Client: This site poses a mixed chemical problem. Its helices set positively charged side chains right beside greasy and aromatic ones, and acidic residues sit close by. What does that ask of a binder?

Consultant: Two things that pull against each other. Greasy patches favor nonpolar partners, while charged groups want opposite charges or polar partners, so a side chain that suits one spot can be a poor neighbor a short distance away. The target is an RNA polymerase sigma factor from Actinomycetes, a protein that directs RNA polymerase to promoters. Nothing here has been tested at the bench: structures and outcomes alike are computed predictions.

Client: These are the starting sequences, the binder being a nanobody.

Target, sigma factor: MAEAVQPEETGGAWALVKAAQEGDMVAFGDLFDRYYDVVFRYVLFRTGDRTLAEDLTQETFVRALRRISSVSYQGRDIGAWFVTIARNLIFDHVKSSRYRLEQTTSEIIELSPSTGGPEQEVLDGATNDELLRCVGKLNPDQQECIQLRFLQGMSVAETAEIMDRNEGAVKALQHRAVRRLAQLLPEGLR
Starting binder, nanobody: QVQLVESGGGLVQAGGSLRLSCAASGRLFLYNNSGWFRQAPGKEREIVGAISYNDEYKYYADSVRGRVTISRDYAQNTVYLQMNSLKPEDTAVYYCAALVELSSDPGGDEEKYDYWGQGTQVTVSS

Structure prediction before any mutation:
């Protein structure tokens, strides 16, 4: 029943979740303030449309509020749960817009250091603009994995939850994505 | 409105090659399975081949086995149908189609495809 990982002091995020579950709307507002940018950057990356990303990010938190009574601590940051809701809303939007297409302007996504290791060394050796261009050549699973793991700083476990895959699959996908990026990056930029 | 735009059709001699392109607008179309269909005069539309959104699954109809290849360019959001060793019976209007499905097998079932292009004519002379 209990996992091996003790709930350490988690910086108050799960305390805010518990308070929100008990009806404290100020606590939910604090969650919104803390996690808005994480969700927005994820949705913006996936959709390439700032107006849509604003709309879906707001809807993410509306749905989160209605469902917060059902979420429980699983050893992962609550941000992964919010991003999971956002991911589902993106898919719902794609299905609902089958008779509508909108031209979008891609937004520049700023890279953030997130992990150490061989994969991070490849990313550190590239310019932001060159890396983002090369990421756009990957298949969508690889792009999402790179976004979550290295641009949003999600753990392997959090990425697995968001992408609805096991951790081994995420590690394999990450490895393939990084190897492909290394092939695409110009030699002189390393 | 969904816009899938085919190009690359035309007149070609038997034994020749053509490369059809299907460009989609919008980043959200990266998440679509894609298919190529064709309709010859007086016949029902039939699948030529399909490719999953992540390139892990591909399907080709027996009638084109070994002569066509489907590929994708994610940066340009474009799906290609490379056709080689063309025969007069390949003469048809070729349609690009997209299925909004993240799971598994792209499938050959025409009724599952949500979006369709206007088609491009391929004529193979003998």
């Amino acid at each position: 029943m209990a996992e091996a990982v003790q709930p350490e002091e988690t910086g108050g995020a799960w305390a805010l979740v518990k308070a929100a579950q008990e009806g404290d709307m100020v606590a939910f507002g604090d969650l919104f303030d803390r996690y808005y940018d994480v969700v927005f950057r994820y949705v913006l990356f996936r959709t390439g449309d700032r107006t849509l990303a604003e709309d879906l990010t707001q809807e993410t938190f509306v749905r989160a509020l209605r469902r917060i009574s059902s979420v429980s601590y699983q050893g992962r940051d609550i941000g992964a749960w919010f991003v999971t809701i956002a991911r589902n809303l993106i898919f719902d939007h794609v299905k609902s817009s089958r008779y509508r297409l909108e031209q979008t302007t891609s937004e520049i996504i700023e890279l953030s250091p997130s992990t150490g290791g061989p994969e991070q060394e490849v990313l550190d050796g590239a310019t932001n603009d060159e890396l983002l261009r090369c990421v756009g050549k990957l298949n969508p699973d690889q792009q999402e994995c790179i976004q979550l793991r290295f641009l949003q700083g999600m753990s392997v476990a959090e990425t697995a939850e968001i992408m609805d895959r096991n951790e081994g699959a995420v590690k394999a996908l990450q490895h393939r994505a990084v190897r492909r990026l290394a092939q695409l990056l110009p030699e002189g930029l390393r | 409105q969904v816009q899938l735009v085919e190009s690359g059709g035309g007149l070609v001699q038997a034994g020749g090659s053509l490369r059809l392109s299907c460009a989609a607008s919008g980043r959200l179309f990266l998440y679509n399975n894609s298919g190529w269909f064709r309709q010859a005069p007086g016949k029902e539309r039939e699948i030529v081949g399909a490719i999953s959104y992540n390139d892990e699954y591909k399907y080709y109809a027996d009638s084109v086995r070994g002569r066509v290849t489907i590929s994708r360019d994610y940066a340009q959001n474009t799906v290609y149908l490379q056709m080689n060793s063309l025969k007069p019976e390949d003469t048809a209007v070729y349609y690009c189609a997209a299925l909004v499905e993240l799971s598994s097998d792209p499938g050959g079932d025409e009724e599952k495809y949500d979006y369709w292009g206007q088609g491009t004519q391929v004529t193979v002379s003998s």

Consultant: Residues are numbered sequentially along each chain shown, not by an antibody scheme. In the starting model, binder R27 and Y31 in CDR1 hydrogen-bond with the target around F45 and R46. Binder Y53 and N54 in CDR2 meet target N139, P140 and D141, and framework Y74 lies along target K137 to P140. CDR3 covers target F91, V94 and K95. This design is the first incumbent.

Client: Start in CDR3, with V100→P. Does it reduce the binder's predicted affinity for the target?

Consultant: No, it is predicted to raise it, and P100 is carried forward. The contacts don't explain why. V100 rests against target V94 and K95, whereas P100 only grazes target R98, and binder R27 loses its packing on target R46. Proline restricts the backbone, so a steadier loop is one possible reason.

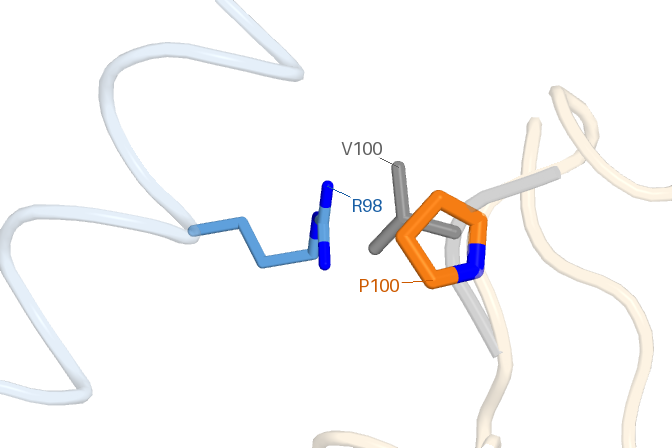
V100→P, with the old side chain in gray, the new one in orange and target R98 in blue; the old binder is laid onto the new pose. The close-ups each come from a single predicted structure, whose polar contacts are dashed; the discussion ignores those that don't recur across predictions.

Client: Next is a pair, N32→F in CDR1 + Y57→E at the end of CDR2. Is it predicted to weaken or strengthen binding to the target?

Consultant: Strengthen, so this candidate becomes the incumbent. Neither original residue has a steady target contact. F32 now lightly touches target V94 and Y99, while E57 still meets nothing. The pose also shifts: binder L30 reaches target P140, and binder Y31 trades P140 for target I90. An aromatic ring plausibly suits this greasy spot, but the two replacements arrive together, so neither can claim the gain.

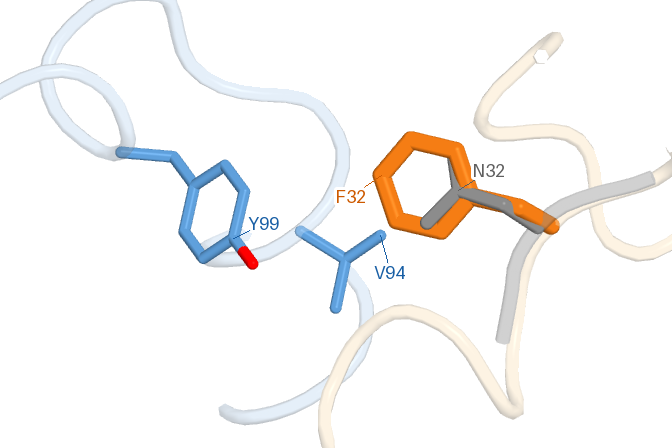
N32→F in CDR1, beside target V94 and Y99.

Client: Now Y31→A, in the middle of CDR1. Is this candidate predicted to bind the target less well than the incumbent?

Consultant: Yes, far less well, and the incumbent stays. Y31 hydrogen-bonds to target R46, both side chain and backbone, and packs against target R46, I90, F91 and V94. With alanine, the model no longer settles on a reliable placement. The likely reason is that alanine has neither the ring nor the hydroxyl to replace those contacts.

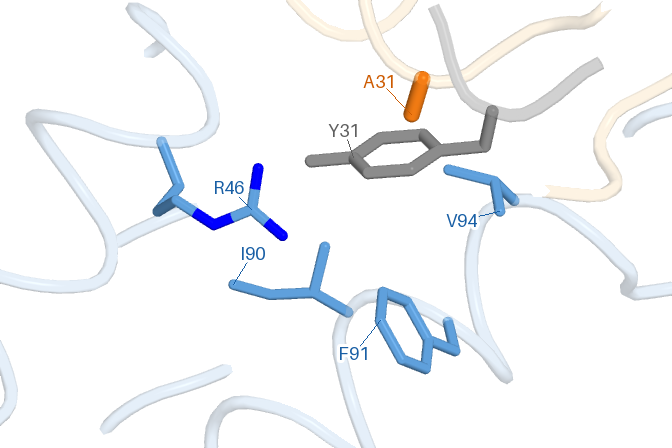
Y31→A in CDR1, with target R46, I90, F91 and V94.

Client: Take F29→R + Y31→F, both in CDR1. Is the pair predicted to improve binding to the target?

Consultant: No, it is predicted to make binding much worse, and the incumbent stands. F29 has no steady target contact to begin with, while Y31 makes the contacts just described. The new complex has no dependable pose, so there are no new contacts to read. Phenylalanine keeps the ring of Y31 but drops its hydroxyl, and arginine puts a charge where a greasy ring was. The pair doesn't show which matters more.

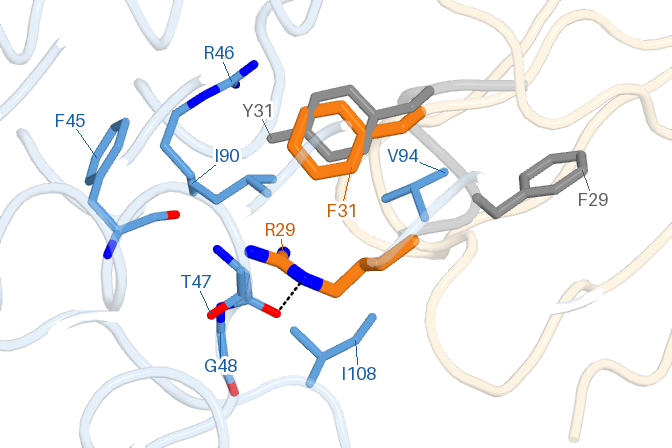
F29→R + Y31→F in CDR1, with target F45, R46, T47, G48, I90, V94 and I108.

Client: Then F29→G alone, on the same incumbent. Is predicted binding to the target enhanced by this variant?

Consultant: No, it is strongly diminished, and F29 stays. This is striking for a residue that doesn't steadily touch the target, and again the binder can't be placed with confidence. The inference is that F29 works indirectly: its bulky ring may help hold CDR1 in shape, which glycine, having no side chain, cannot do.

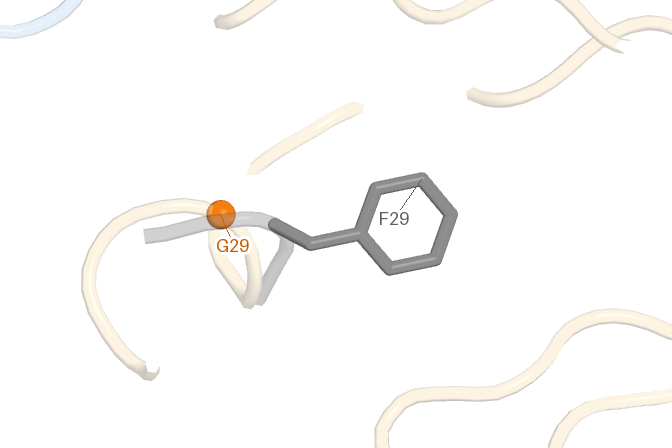
F29→G in CDR1, with no target residue close enough to be drawn.

Client: Another pair, Y31→V in CDR1 + Y53→W in CDR2. Is the interaction with the target likely to be reinforced?

Consultant: No, the prediction is that it is badly undermined, so neither replacement is kept. In the incumbent, Y31 grips target R46 and the greasy helix beside it, while Y53 packs on target P140 and D141 and hydrogen-bonds to D141. The altered binder has no trustworthy pose. Valine lacks both ring and hydroxyl, which may well contribute, but the effect of Y53→W can't be separated out.

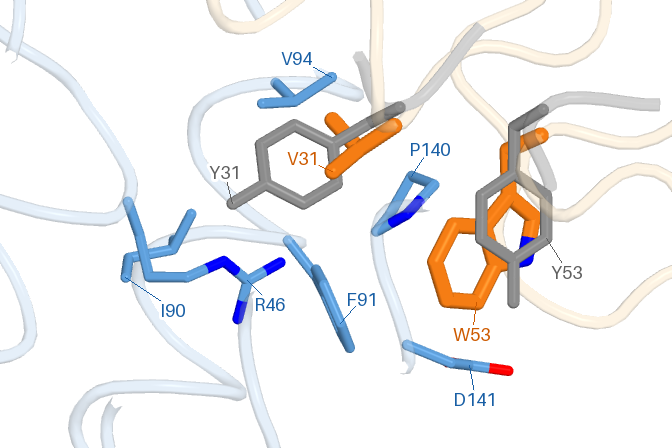
Y31→V + Y53→W, with target R46, I90, F91, V94, P140 and D141.

Client: Consider L28→F in CDR1 + P100→L in CDR3. Does this pair reduce the binder's predicted affinity for the target?

Consultant: Yes, it reduces it greatly, and the incumbent remains. The contact list alone wouldn't suggest that. L28 packs on target T47 and V94; F28 keeps both and adds L52, H93 and Y99. L100 also packs more firmly than P100 on target V94 and K95. On the other side, binder Y31 loses target I90 and V94. One inference is that the bulkier F28 crowds its neighbor, though either replacement could be responsible.

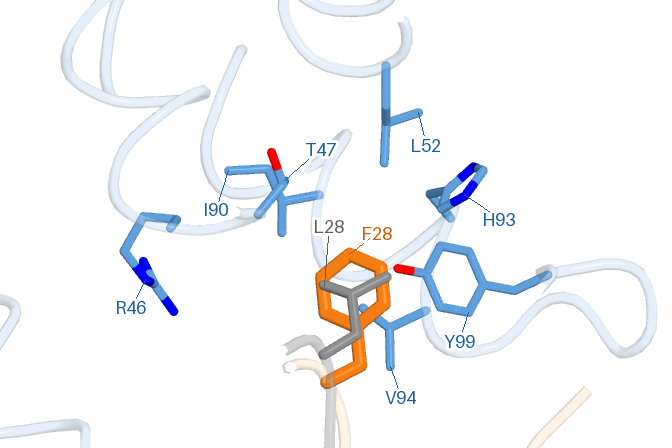
L28→F in CDR1, with target R46, T47, L52, I90, H93, V94 and Y99.

Client: And L28→Y by itself? Is it predicted to weaken or strengthen binding to the target?

Consultant: Weaken, and by a wide margin, so L28 stays. Y28 keeps target T47 and V94 and adds L52 and H93, yet the whole pose shifts. More contact at one position evidently doesn't mean a better complex. Tyrosine is larger and more polar than leucine, and may not fit without displacing the rest.

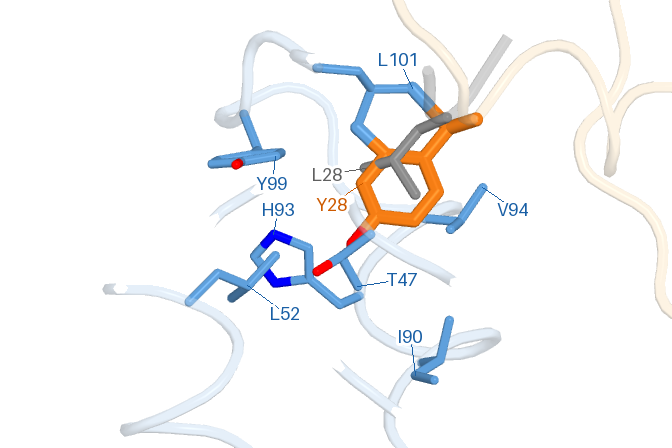
L28→Y in CDR1, with target T47, L52, I90, H93, V94, Y99 and L101.

Client: Back to CDR1 and CDR2 together, with Y31→F + E56→A. Is this candidate predicted to bind the target less well than the incumbent?

Consultant: Yes, less well, and the incumbent is unchanged. F31 still packs on target R46, I90, F91 and V94, but both hydrogen bonds to R46 are gone. A56 removes a negative charge that sat near target D141, which by itself should be harmless or helpful. The missing hydroxyl is therefore the likelier cause, though the pair leaves that unproven.

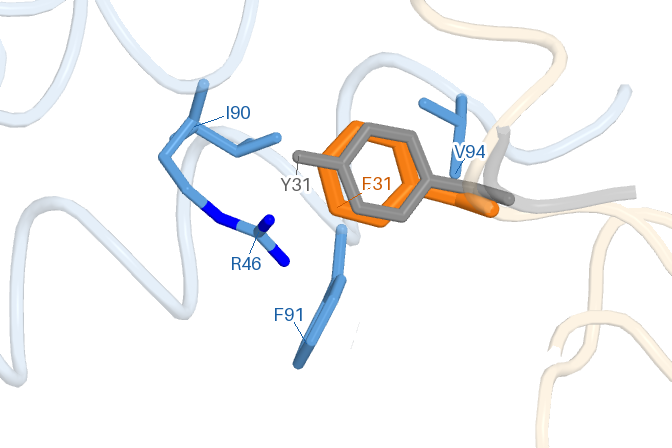
Y31→F in CDR1, with target R46, I90, F91 and V94.

Client: In CDR3, E101→R reverses a charge. Is it predicted to improve binding to the target?

Consultant: Yes, and R101 joins the incumbent. E101 has no steady target contact. R101 forms a salt bridge with target D141 and packs on target F91, though it also sits near the like charge of target R87. Binder Y31 gives up its hydrogen bond to the backbone of R46 but keeps the one to that residue's side chain. The new attraction to D141 is a reasonable explanation for the gain.

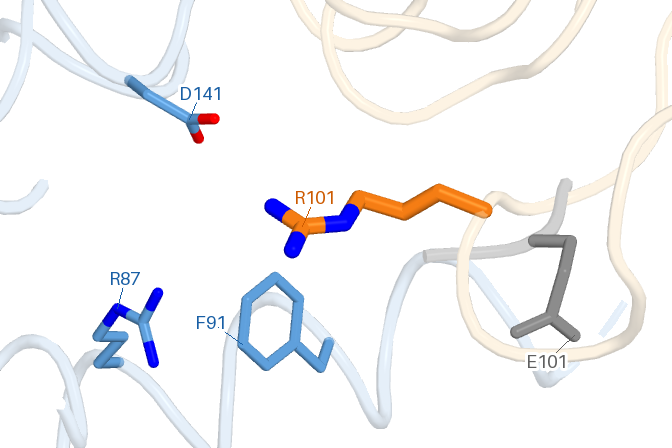
E101→R in CDR3, with target R87, F91 and D141.

Client: Now two leucines in CDR1, L28→I + L30→S. Is predicted binding to the target enhanced by this variant?

Consultant: No, it is severely diminished, and both leucines stay. In the current incumbent, L28 packs on target T47 and Y99, and L30 on target P140. After the change no reliable pose emerges. Serine is small and polar where L30 offers a greasy surface, while isoleucine is greasy but differently branched. Either could matter, and this pair can't say which.

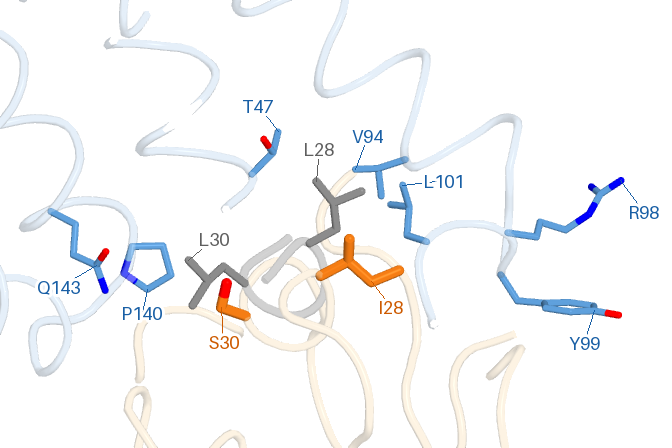
L28→I + L30→S in CDR1, with target T47, V94, R98, Y99, L101, P140 and Q143.

Client: A milder pair is L30→I in CDR1 + D114→N near the end of CDR3. Is the interaction with the target likely to be reinforced?

Consultant: No, it is likely left about as it is, so the incumbent is retained. I30 packs on target P140 just as L30 does, and position 114 has no steady contact before or after. Elsewhere, binder F32 gains target Y99, while binder Q1 loses a backbone hydrogen bond to that same residue. One greasy side chain standing in for another probably explains why so little changes.

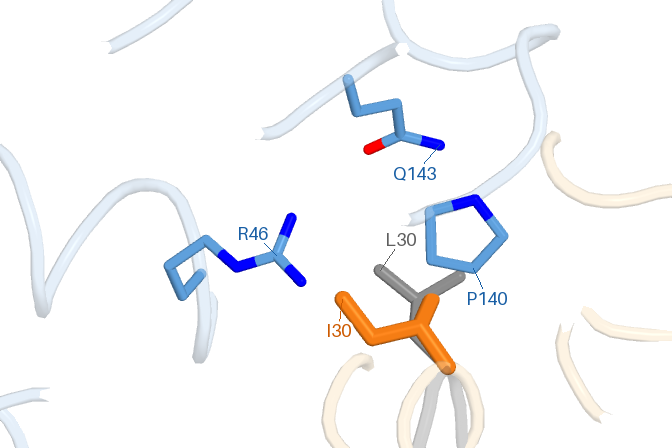
L30→I in CDR1, with target R46, P140 and Q143.

Client: Does D114→N alone reduce the binder's predicted affinity for the target?

Consultant: No, it leaves it roughly as is, and D114 stays in the incumbent. N114 merely brushes target K95. The backbone hydrogen bonds from binder Q1 to target Y99 and from binder N54 to target N139 drop out, with little predicted cost. Since D114 isn't steadily engaged in this model, removing its charge gives up little.

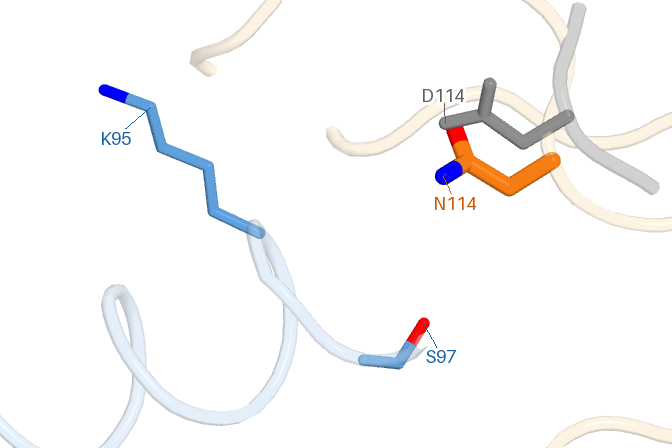
D114→N in CDR3, with target K95 and S97.

Client: Next, G26→Y at the start of CDR1 + S103→E in CDR3. Is the pair predicted to weaken or strengthen binding to the target?

Consultant: Weaken, so neither is adopted. G26 just grazes target L101; Y26 makes only light contact with target D49, L52 and H93. E103 touches target K95 no more firmly than S103 does, and forms no salt bridge despite the opposite charge. Bulky Y26 may disturb the start of CDR1, but the contacts don't settle which replacement does the harm.

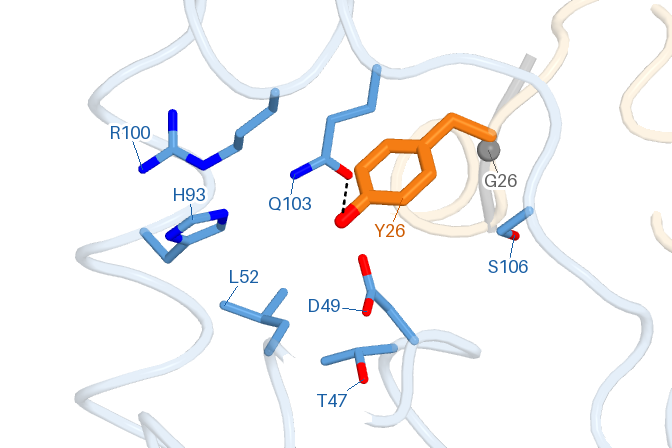
G26→Y in CDR1, with target T47, D49, L52, H93, R100, Q103 and S106.

Client: Two more in CDR3: L102→S + E110→A. Is this candidate predicted to bind the target less well than the incumbent?

Consultant: No, it is predicted to bind better, and it becomes the incumbent. The contacts don't account for it. L102 packs on target F91, while S102 barely reaches target K95, and position 110 meets nothing either way. Binder F32 does gain packing on target Y99. Removing the negative charge of E110 could ease the approach to a positively charged surface, but the pair can't confirm that.

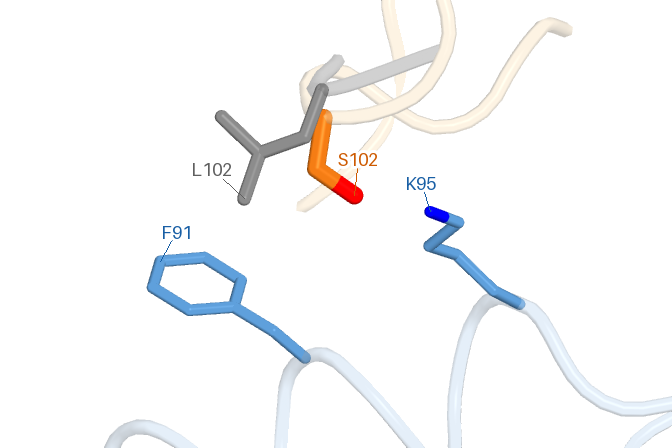
L102→S in CDR3, with target F91 and K95.

Client: Then L99→R + E111→K, also in CDR3. Is the pair predicted to improve binding to the target?

Consultant: No, it's roughly neutral, and the incumbent holds. None of the four side chains has a steady target contact. Binder P100 gains target K95, while F32 loses target Y99. The added positive charges find no acidic partner on the target, which fits the flat result.

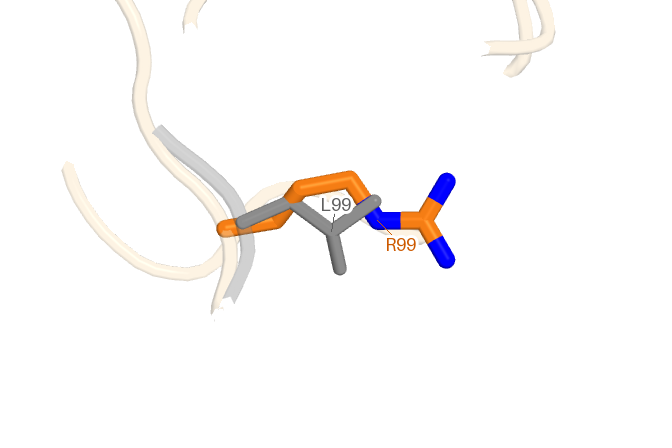
L99→R in CDR3, with no target residue close enough to be drawn.

Client: Position 31 again, this time Y31→Q. Is predicted binding to the target enhanced?

Consultant: No, it is diminished, and Y31 stays. Y31 hydrogen-bonds to target R46 and packs on R46, I90, F91 and V94; Q31 retains only V94. The pose shifts, and binder R101 regains its salt bridge with target D141, but that doesn't compensate. Glutamine is polar, yet it lacks the aromatic surface this greasy pocket seems to reward.

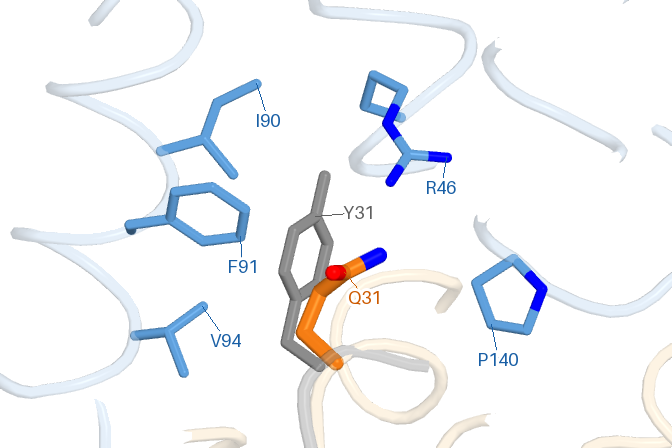
Y31→Q in CDR1, with target R46, I90, F91, V94 and P140.

Client: Finally, L28→I alone. Is the interaction with the target likely to be reinforced?

Consultant: No, it is likely to be heavily undermined, so L28 remains. L28 packs on target T47, V94 and Y99, and I28 keeps only V94. Binder R27 also loses its packing on target R46, and F32 loses Y99. The two side chains are equally large and greasy, so the difference probably lies in their shape.

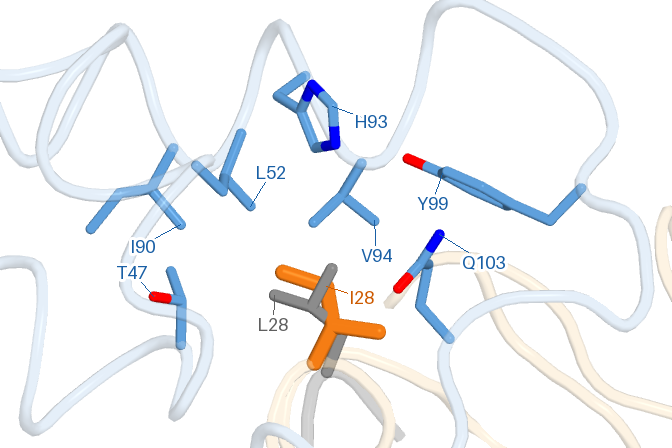
L28→I in CDR1, with target T47, L52, I90, H93, V94, Y99 and Q103.

Client: Which design stands at the end?

Consultant: The one carrying N32→F, Y57→E, V100→P, E101→R, L102→S and E110→A. It is predicted to bind far better than the starting binder.

Final binder: QVQLVESGGGLVQAGGSLRLSCAASGRLFLYFNSGWFRQAPGKEREIVGAISYNDEEKYYADSVRGRVTISRDYAQNTVYLQMNSLKPEDTAVYYCAALPRSSSDPGGDAEKYDYWGQGTQVTVSS

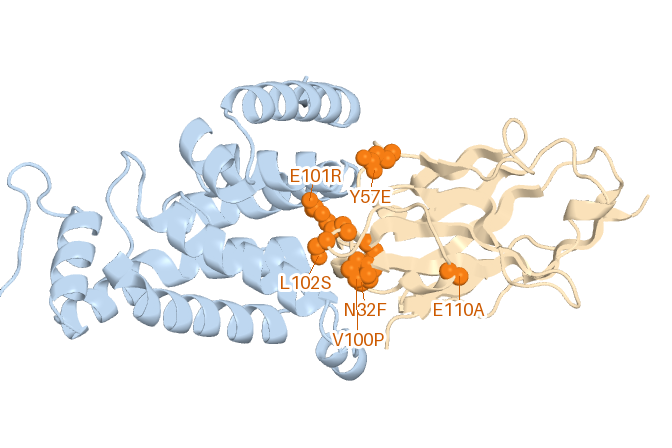
The whole final complex, with the target in pale blue, the binder in pale orange and the side chains that differ from the start shown as orange spheres.

Client: So what does this target want from a binder?

Consultant: Above all, the predictions favor a well-kept CDR1. Position 31 wants tyrosine, with a ring for target I90, F91 and V94 and a hydroxyl for R46. Alanine and glutamine each fall short alone, and phenylalanine and valine do so in pairs. Position 28 wants leucine specifically: isoleucine alone and tyrosine alone both cost a great deal, even though tyrosine adds contacts. Position 29 favors phenylalanine, probably as internal support. Position 30 wants a greasy side chain against target P140, and isoleucine appears to serve as well as leucine.

Client: And beyond CDR1?

Consultant: In CDR3, proline at 100 and arginine at 101 are each favored on their own evidence. R101 still packs on target F91 in the final model, though its salt bridge with D141 is no longer seen there. The benefits of F32 with E57, and of S102 with A110, belong to the pairs. In CDR2, Y53 and N54 engage target N139 to D141, but Y53 was changed only alongside Y31, and N54 never, so their importance is inferred from contacts.

Client: What should be avoided?

Consultant: Trimming or swapping Y31, reshaping L28, and dismissing F29 because it doesn't touch the target. It is also unwise to judge a replacement by its contact list alone, since some candidates here gain contacts and are still predicted to bind worse.